The target is an ankyrin repeat domain-containing protein from Flavobacteriaceae.

Target sequence, possibly one domain of the protein: MDRRKFVEKSILFSCSVAVLSSCKATNSLTAEFVKNPLDIEITREFVYYAHSDLTMVKQLFNKFPHIINSTVDWGDGDFESALGAASHVGNEGIANYLIEQGARSDIFTMAMLGLTDNVINYLEKFPDTINCIGPHGYTLLHHSEIGVKSQDLSNYLINKGLKDKFIKTFKK

Starting nanobody, numbered sequentially along the chain: QVQLQESGGGLVQAGGSLRLSCAVSGITVSDSHMYWYRQAPGKQRELVAIIPYNGLTFYADSAKGRFTISRDNTKNTVYLQMDNLKPEDTAVYYCNALSSSDEYWGQGTQVTVSS

Folding the sequences together gives this model.
């Protein structure tokens, strides 16, 4: 008997078993938790264009405003958001546009934009995040050396022992 | 010492094709992020294509659908296949490599597309 977690699963089978077979819905937990996801092709294109094409980013956002936080798994957990794409290539213009439209920022974007005190304050509270992995394995050191290029941030990261600009963690 | 050597540039008529090569020594292409950049006269250097170590490919809008970045790990070489070339593709094309901690640039190869 699999009683462990699925007292709550009994609720998911709320169709009366004794009534009619029409109440016996095909029960997929994934179907009940995921409703009307955004079109994967549109979200993938948005992330793709966020590397270098502000015109296409604006056109796609104006047509599909809910794609602002689109994030793609390129494979093996290599996740990249549109803002993350602009950030690791150092495209300040696209990054600023996305932020102004409400994109979620992160520590990698802050590093690329030269928000040195914000990054340092975060790392002093959460020191182990210095080893965090961005899209395609890019590190905070990479981001600090592209875009605005905050020398103070780069020096801080190097002094804390971060030497790598990317880490090979995703399958080739 | 790390060296990136571009070749395959030249003069080509509009609509034609070229394949650029970047022969790499001193680092392993399949362990690196590899890039093609270009710089037209009087313009800033711009990204054309990326192939990260994990083998994905990303293209600038101006290159999408016409250019293909690839690599041959046995020859330690990266390629840029350029099809349907246009006069605005005229530029010096640079190979760029990021190993885990260091960045390297080639000397560039001239591509000239005549109308």
């Amino acid at each position: 008997m699999d009683r462990r977690k699925f007292v709550e699963k009994s609720i998911l089978f709320s169709c009366s078993v004794a009534v009619l077979s029409s109440c016996k819905a095909t029960n997929s937990l994934t179907a009940e938790f995921v409703k009307n996801p955004l079109d994967i092709e549109i979200t993938r294109e948005f992330v793709y264009y966020a590397h270098s094409d502000l015109t296409m980013v604006k056109q796609l956002f104006n047509k599909f405003p809910h794609i602002i936080n689109s994030t793609v798994d390129w494979g093996d957990g290599d996740f990249e958001s549109a803002l993350g794409a602009a950030s690791h290539v150092g495209n300040e213009g696209i990054a600023n546009y996305l932020i102004e439209q409400g994109a979620r920022s992160d520590i990698f974007t802050m590093a690329m934009l030269g928000l040195t005190d914000n990054v340092i304050n975060y790392l002093e509270k959460f020191p182990d995040t210095i080893n965090c992995i961005g899209p395609h394995g890019y590190t905070l050191l990479h981001h600090s050396e592209i875009g605005v290029k905050s020398q103070d941030l780069s020096n801080y990261l190097i002094n804390k022992g971060l030497k790598d600009k990317f880490i090979k963690t995703f399958k080739k | 010492q790390v060296q990136l050597q571009e070749s395959g540039g030249g003069l080509v008529q509009a609509g034609g094709s070229l394949r650029l090569s970047c022969a790499v020594s001193g680092i392993t292409v399949s362990d690196s992020h590899m890039y093609w950049y270009r710089q037209a006269p009087g313009k800033q250097r711009e990204l054309v294509a990326i192939i990260p170590y994990n083998g994905l490919t990303f293209y600038a809008d101006s290159a999408k659908g016409r250019f293909t970045i690839s690599r041959d790990n046995t020859k330690n070489t990266v390629y840029l296949q350029m099809d349907n070339l246009k006069p605005e593709d005229t530029a010096v094309y640079y190979c760029n490599a990021l190993s885990s901690s260091d960045e390297y640039w080639g000397q560039g190869t001239q591509v000239t597309v005549s109308s």

All structures and changes in binding described here come from a computer model's assessment of predicted interfaces, and none has been measured.

## Round 1: Ser101Thr

The first edit is in the nanobody's CDR3, where Ser101 only grazes a target loop at Lys163, Asp164 and Lys165. Threonine keeps the hydroxyl and adds a methyl group.

Computed binding goes down, so the starting design remains the running best. The model cannot place Thr101 with confidence, which leaves no contacts to interpret. A branch so close to the backbone may be awkward in this loop, but that is a guess.

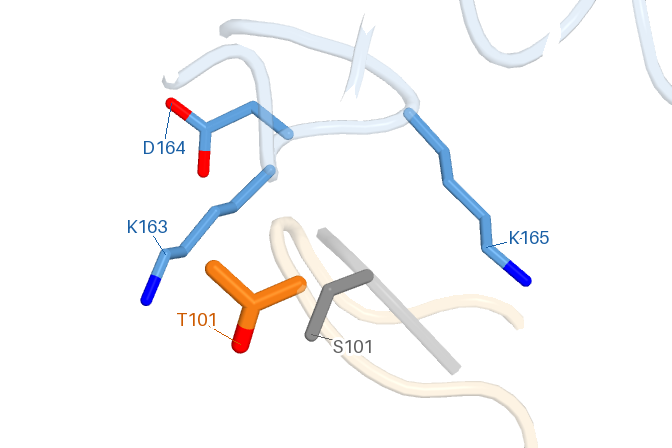
Ser101Thr beside target Lys163, Asp164 and Lys165, with the old side chain in gray, the new one in orange and the target's residues in blue. Here and below, any dashes link polar atoms that lie close in one sampled model; some don't hold up in repeat predictions, and the text doesn't count them.

## Round 2: Ser101Gln

The same serine, at the fringe of the target's Lys163 to Lys165 stretch, now becomes glutamine, which is longer and ends in an amide.

The edit is predicted to be tolerated, with no real gain, and is not kept. Gln101 rests against target Lys163 and hydrogen bonds to Asp164. An added hydrogen bond need not help: at the edge of an interface, it may only replace one with water while restricting a flexible side chain.

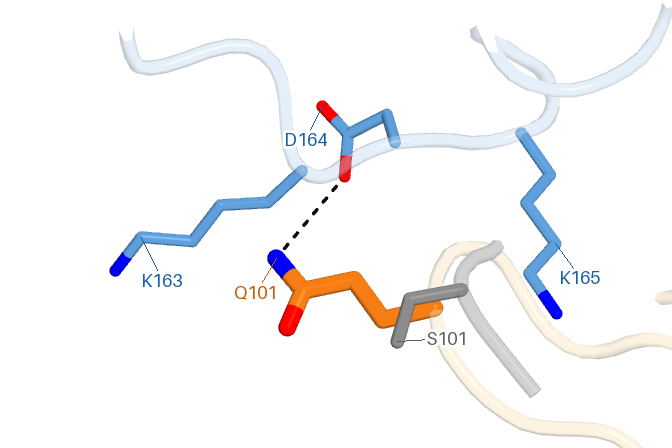
Ser101Gln with target Lys163, Asp164 and Lys165.

## Round 3: Pro52Phe

Pro52, in CDR2, lies against target His136. The edit exchanges its compact ring for a larger aromatic side chain and frees the backbone from proline's constraint.

Computed binding goes up sharply, and this design becomes the running best. Phe52 keeps the contact with His136 and also reaches target His88 and Tyr138. The likely reason for the gain is that a broad, flat ring fills space among these aromatic residues that proline cannot. The nanobody's Phe58 gives up its packing on target Trp74 and His136, a price apparently worth paying.

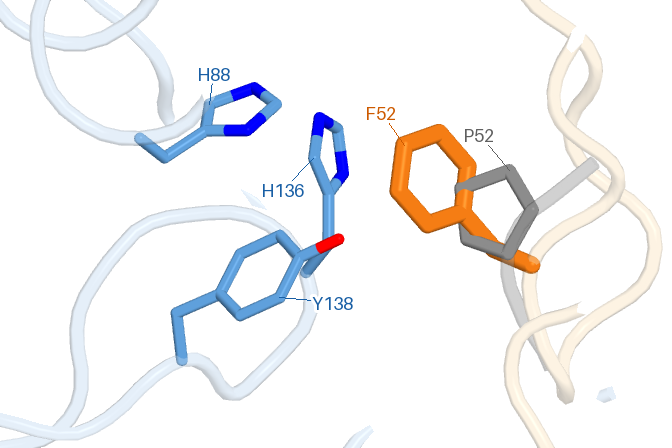
Pro52Phe with target His88, His136 and Tyr138.

## Round 4: Ser100Glu

In CDR3, Ser100 hydrogen bonds to target Asp164, while its backbone pairs with the backbone of target Lys165 and Phe166. Glutamate brings extra length and a negative charge.

Computed binding holds steady, and the running best keeps its serine. Glu100 preserves the backbone pairing and loses the bond to Asp164. In exchange, it packs against target Phe166 and Lys168 and hydrogen bonds to the Lys168 backbone. The gains and the loss plausibly cancel.

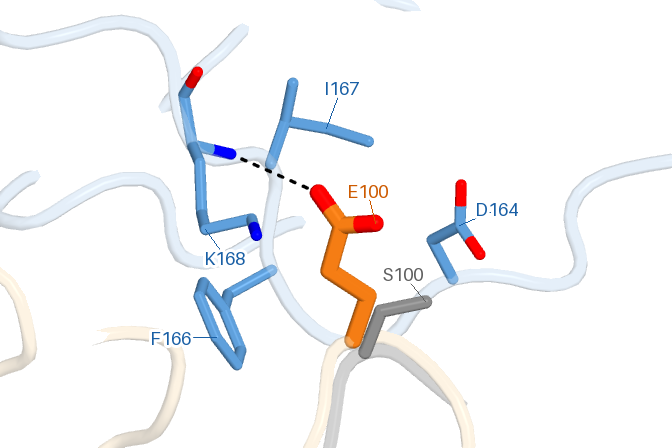
Ser100Glu with target Asp164, Phe166, Ile167 and Lys168.

## Round 5: Ser30Ala

Ser30, in CDR1, makes a hydrogen bond from its backbone to Lys172, the last residue in the target sequence. Alanine removes the serine's hydroxyl.

This edit is predicted to be tolerated but brings no advantage, so it is set aside. Ala30 makes the same backbone bond, which suggests that the hydroxyl contributes little. Before editing a hydrogen-bonded residue, it is worth checking which of its atoms actually make the bond.

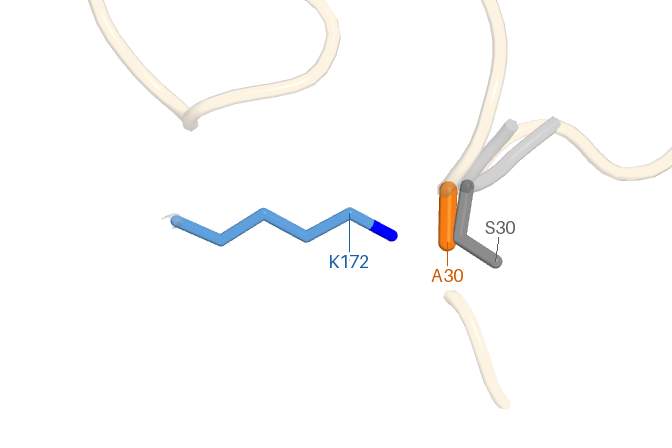
Ser30Ala with target Lys172.

## Round 6: Asn54Trp

Asn54 of CDR2 hydrogen bonds to target Asp78 in the starting design, but in the running best it leans on target Lys172. The edit replaces its small amide with a bulky indole.

The substitution is predicted to be very damaging and is dropped. Trp54 touches more of the target, packing on Asp78, His136, Phe170 and Lys172, while the nanobody's Asp31 loses its packing against target Lys168. The contacts alone do not explain so large a fall. Perhaps the indole crowds the site or shields Asp78 from water without satisfying its charge.

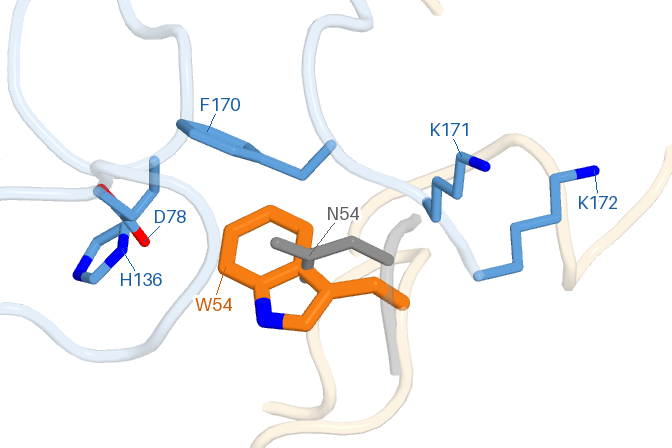
Asn54Trp with target Asp78, His136, Phe170, Lys171 and Lys172.

## Round 7: Tyr53Asp

Tyr53, also in CDR2, lies along the target's C-terminal tail. It packs on Phe166, Lys168, Phe170 and Lys172 and hydrogen bonds to the backbone of Thr169 and Phe170. The edit puts a short, acidic side chain near those lysines.

Computed binding goes down, and the tyrosine stays. The new aspartate retains only the contact with target Phe166, and the salt bridge from the nanobody's Asp31 to target Lys172 also disappears. Although the tail is rich in positive charge, this spot seems to need a ring that can cover nonpolar surface, including the lysines' carbon chains, and a hydroxyl that can reach the backbone.

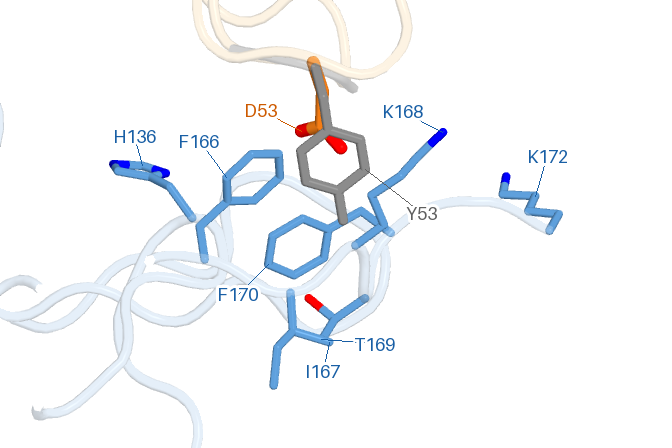
Tyr53Asp with target His136 and the tail residues Phe166, Ile167, Lys168, Thr169, Phe170 and Lys172.

## Round 8: Leu98Lys

Leu98 in CDR3 sits against target Lys165 and Phe166. Lysine swaps its branched, nonpolar side chain for a long one with a positive tip.

A large drop in computed binding follows, leaving the running best unchanged. Lys98 only brushes Phe166, and the nanobody's Ser100 loses both its hydrogen bond to target Asp164 and its backbone pairing with Phe166. Leucine probably supplies hydrophobic packing that holds CDR3 against the tail. A positive charge near target Lys165 may add repulsion to that loss.

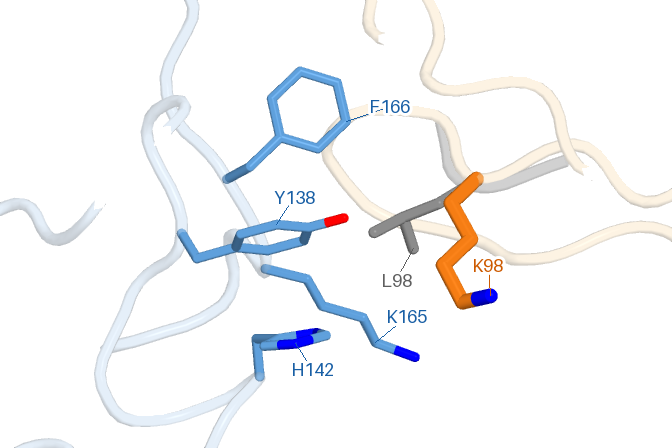
Leu98Lys with target Tyr138, His142, Lys165 and Phe166.

## Round 9: Leu56Ala

Leu56, in CDR2, rests on Trp74, which belongs to a strand of the target. Alanine trims the side chain to a methyl group.

Computed binding goes down steeply, so Leu56 is retained. Ala56 has no consistent contact with the target, presumably because it is too short to cover the indole. A residue with only one partner can still matter greatly, perhaps especially here, since the nanobody's Phe58 has not packed on Trp74 since round 3.

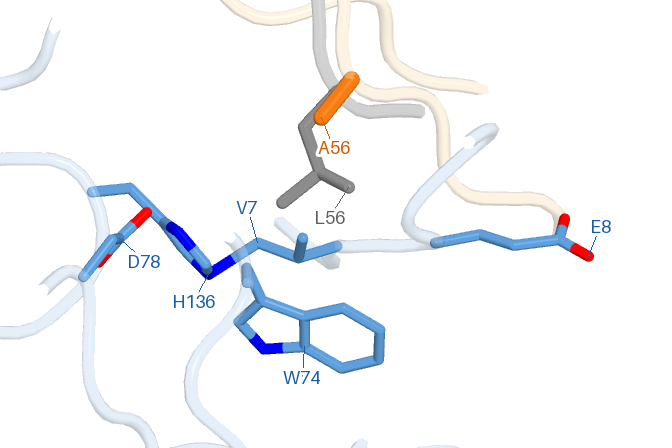
Leu56Ala with target Val7, Glu8, Trp74, Asp78 and His136.

## Round 10: Tyr59His

At the end of CDR2, Tyr59 uses its backbone to hydrogen bond to Tyr48, on a target helix. Histidine offers a smaller, more polar ring.

The edit is predicted to be advantageous, and the design carrying both Phe52 and His59 becomes the running best. His59 makes the same backbone bond and no new contact of its own. Elsewhere, the framework residue Leu47 now packs on target Val89. The smaller ring may let the nanobody settle a little differently, but the contacts give no firm explanation.

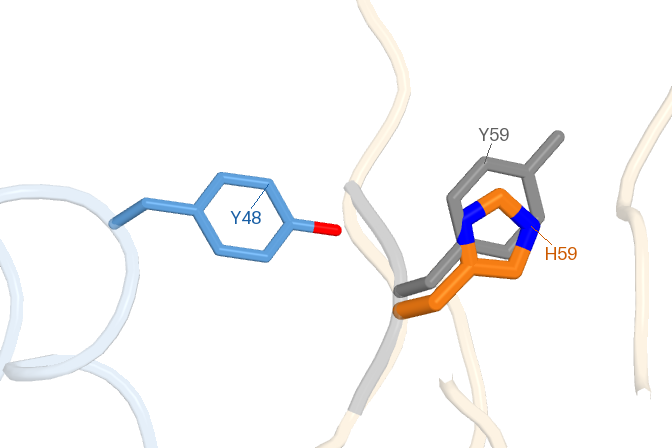
Tyr59His with target Tyr48.

## Round 11: Ser100Glu with His59 present

The edit from round 4 is repeated on the new running best. Ser100 still hydrogen bonds to target Asp164 and pairs with the backbone of Lys165 and Phe166.

Again computed binding is essentially unchanged, and the edit is not carried forward. Glu100 keeps the backbone pairing and packs on target Phe166 and Lys168, this time without bonding to the Lys168 backbone. In both settings, the serine's bond to Asp164 appears replaceable.

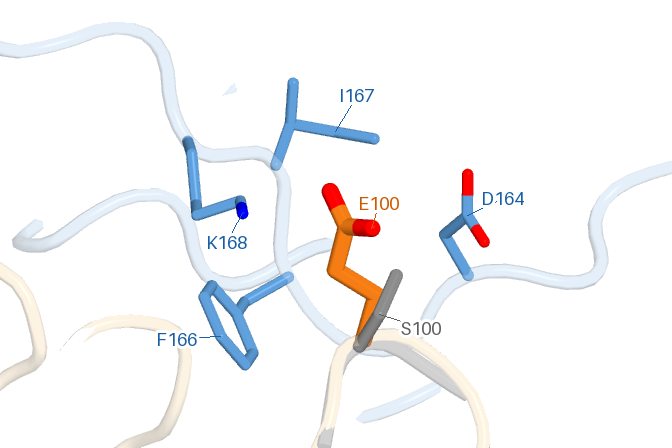
Ser100Glu in the His59 design, with target Asp164, Phe166, Ile167 and Lys168.

## Round 12: Ser100Leu

Ser100, with the same bonds to target Asp164, Lys165 and Phe166, now becomes the nonpolar leucine.

This substitution is predicted to be damaging and is discarded. Like glutamate, Leu100 packs on target Phe166 and Lys168 and has no bond to Asp164. Unlike glutamate, it loses the backbone pairing with Phe166, keeping only that with Lys165. The nanobody's Asp31 also stops packing on target Lys168, and its framework residue Lys64 loses hold of target Tyr49. The comparison suggests that the cost lies in disturbed backbone pairing and a wider shift of the interface.

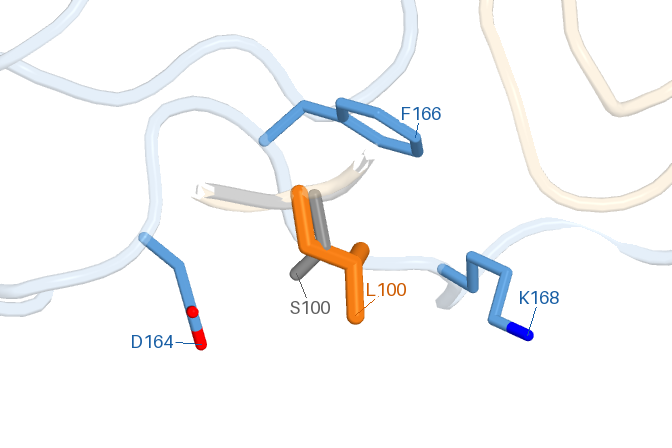
Ser100Leu with target Asp164, Phe166 and Lys168.

## Round 13: Ser30Asp

In the current running best, Ser30 of CDR1 has no lasting contact with the target. Aspartate introduces a negative charge near the end of the target's tail.

The edit is predicted to be tolerated, without improving on the running best, and Ser30 stays. Asp30 forms a backbone hydrogen bond and a salt bridge with target Lys172, while the nanobody's Leu47 loses its contact with target Val89. These changes may offset each other, or a salt bridge to a probably mobile terminal residue may be worth little. Together with round 5, this suggests a permissive position.

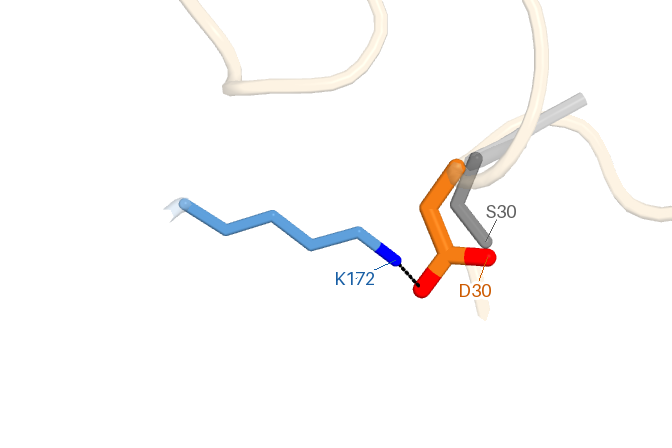
Ser30Asp with target Lys172.

## Round 14: Phe58Pro

Phe58 in CDR2 packs against Tyr48 and His51 on a target helix. Proline takes away the aromatic ring and restricts the backbone.

Computed binding goes down by a wide margin, and the edit is rejected. Pro58 touches target His51 and Trp74 but not Tyr48. Next door, His59 gains packing on target His51 yet loses its backbone bond to Tyr48, and the framework residue Asp61 moves away from target Asp53. Separating those like charges evidently does not compensate. Both the missing ring and a distorted backbone could be responsible, and this edit cannot tell them apart.

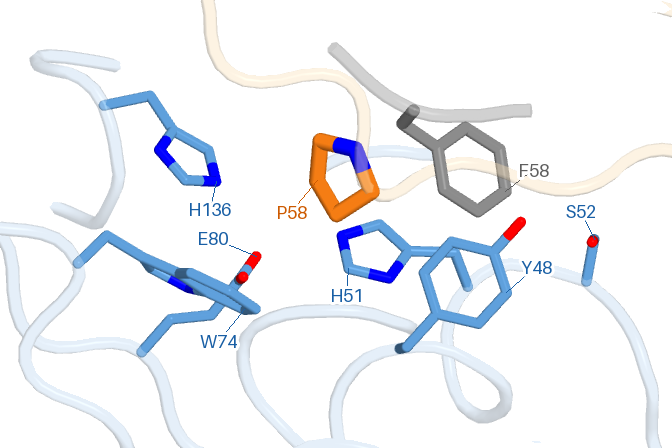
Phe58Pro with target Tyr48, His51, Ser52, Trp74, Glu80 and His136.

## Round 15: Asn54Asp

Asn54 of CDR2 still leans on target Lys172. Aspartate has nearly the same shape but carries a negative charge.

Computed binding barely moves, so the asparagine remains. Asp54 no longer packs on Lys172 and sits close to the like charge of target Asp78. Elsewhere, the nanobody's Leu98 gains packing on target Tyr138, and Asp31 loses its packing on target Lys168. That last loss also occurs with Trp54, so it is unlikely to explain the fall in round 6. Position 54 seems more sensitive to bulk than to negative charge.

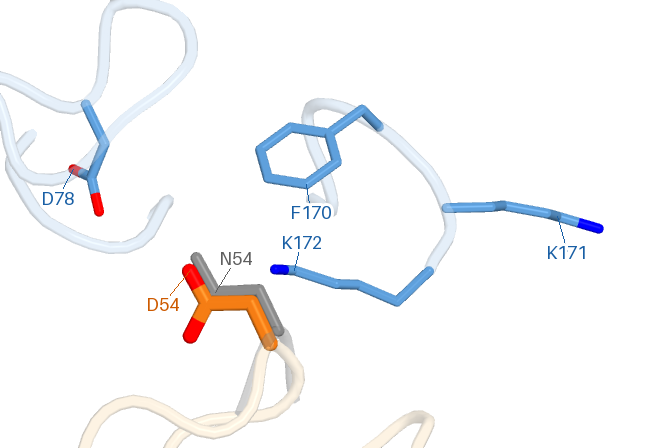
Asn54Asp with target Asp78, Phe170, Lys171 and Lys172.

## The final design and what the predictions favor

The best design overall is the one from round 10, carrying Pro52Phe and Tyr59His. Its computed binding is far above that of the starting nanobody, although the predicted interface is only moderately confident.

Final sequence: QVQLQESGGGLVQAGGSLRLSCAVSGITVSDSHMYWYRQAPGKQRELVAIIFYNGLTFHADSAKGRFTISRDNTKNTVYLQMDNLKPEDTAVYYCNALSSSDEYWGQGTQVTVSS

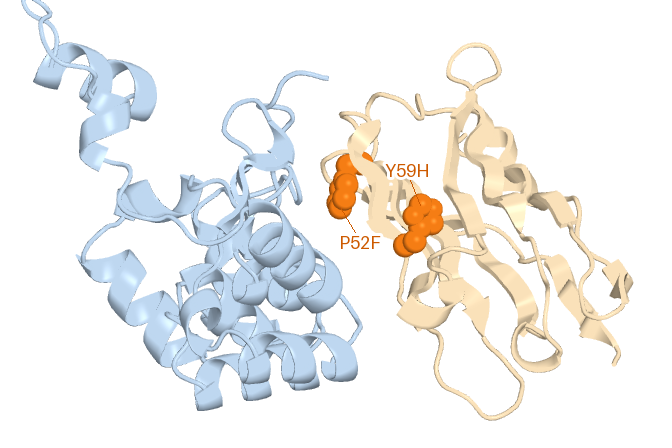
The whole final complex, with the target in pale blue, the nanobody in pale orange and the side chains that differ from the start as orange spheres.

The predictions favor aromatic and hydrophobic side chains matched to the target's rings. In CDR2, that means phenylalanine at position 52 against target His88, His136 and Tyr138, leucine at 56 on Trp74, and phenylalanine at 58 against Tyr48 and His51. Histidine is preferred to tyrosine at 59, for reasons that remain unclear.

Along the target's tail, they favor tyrosine at nanobody position 53, leucine at 98, and a residue at 100, such as serine or glutamate, that preserves backbone pairing with target Lys165 and Phe166. The nanobody's Asp31, His33, Tyr35, Leu47, Asp61 and Lys64 also contact the target, but none is edited, so their importance is untested.

The changes predicted to be damaging, and so best avoided, are charged replacements at 53 and 98, trimming Leu56, proline at 58, tryptophan at 54, leucine at 100 and threonine at 101. Extra polar contacts from positions 30 and 101 bring no computed gain. The largest predicted benefit comes from filling the space among the target's aromatic residues while keeping the backbone hydrogen bonds intact.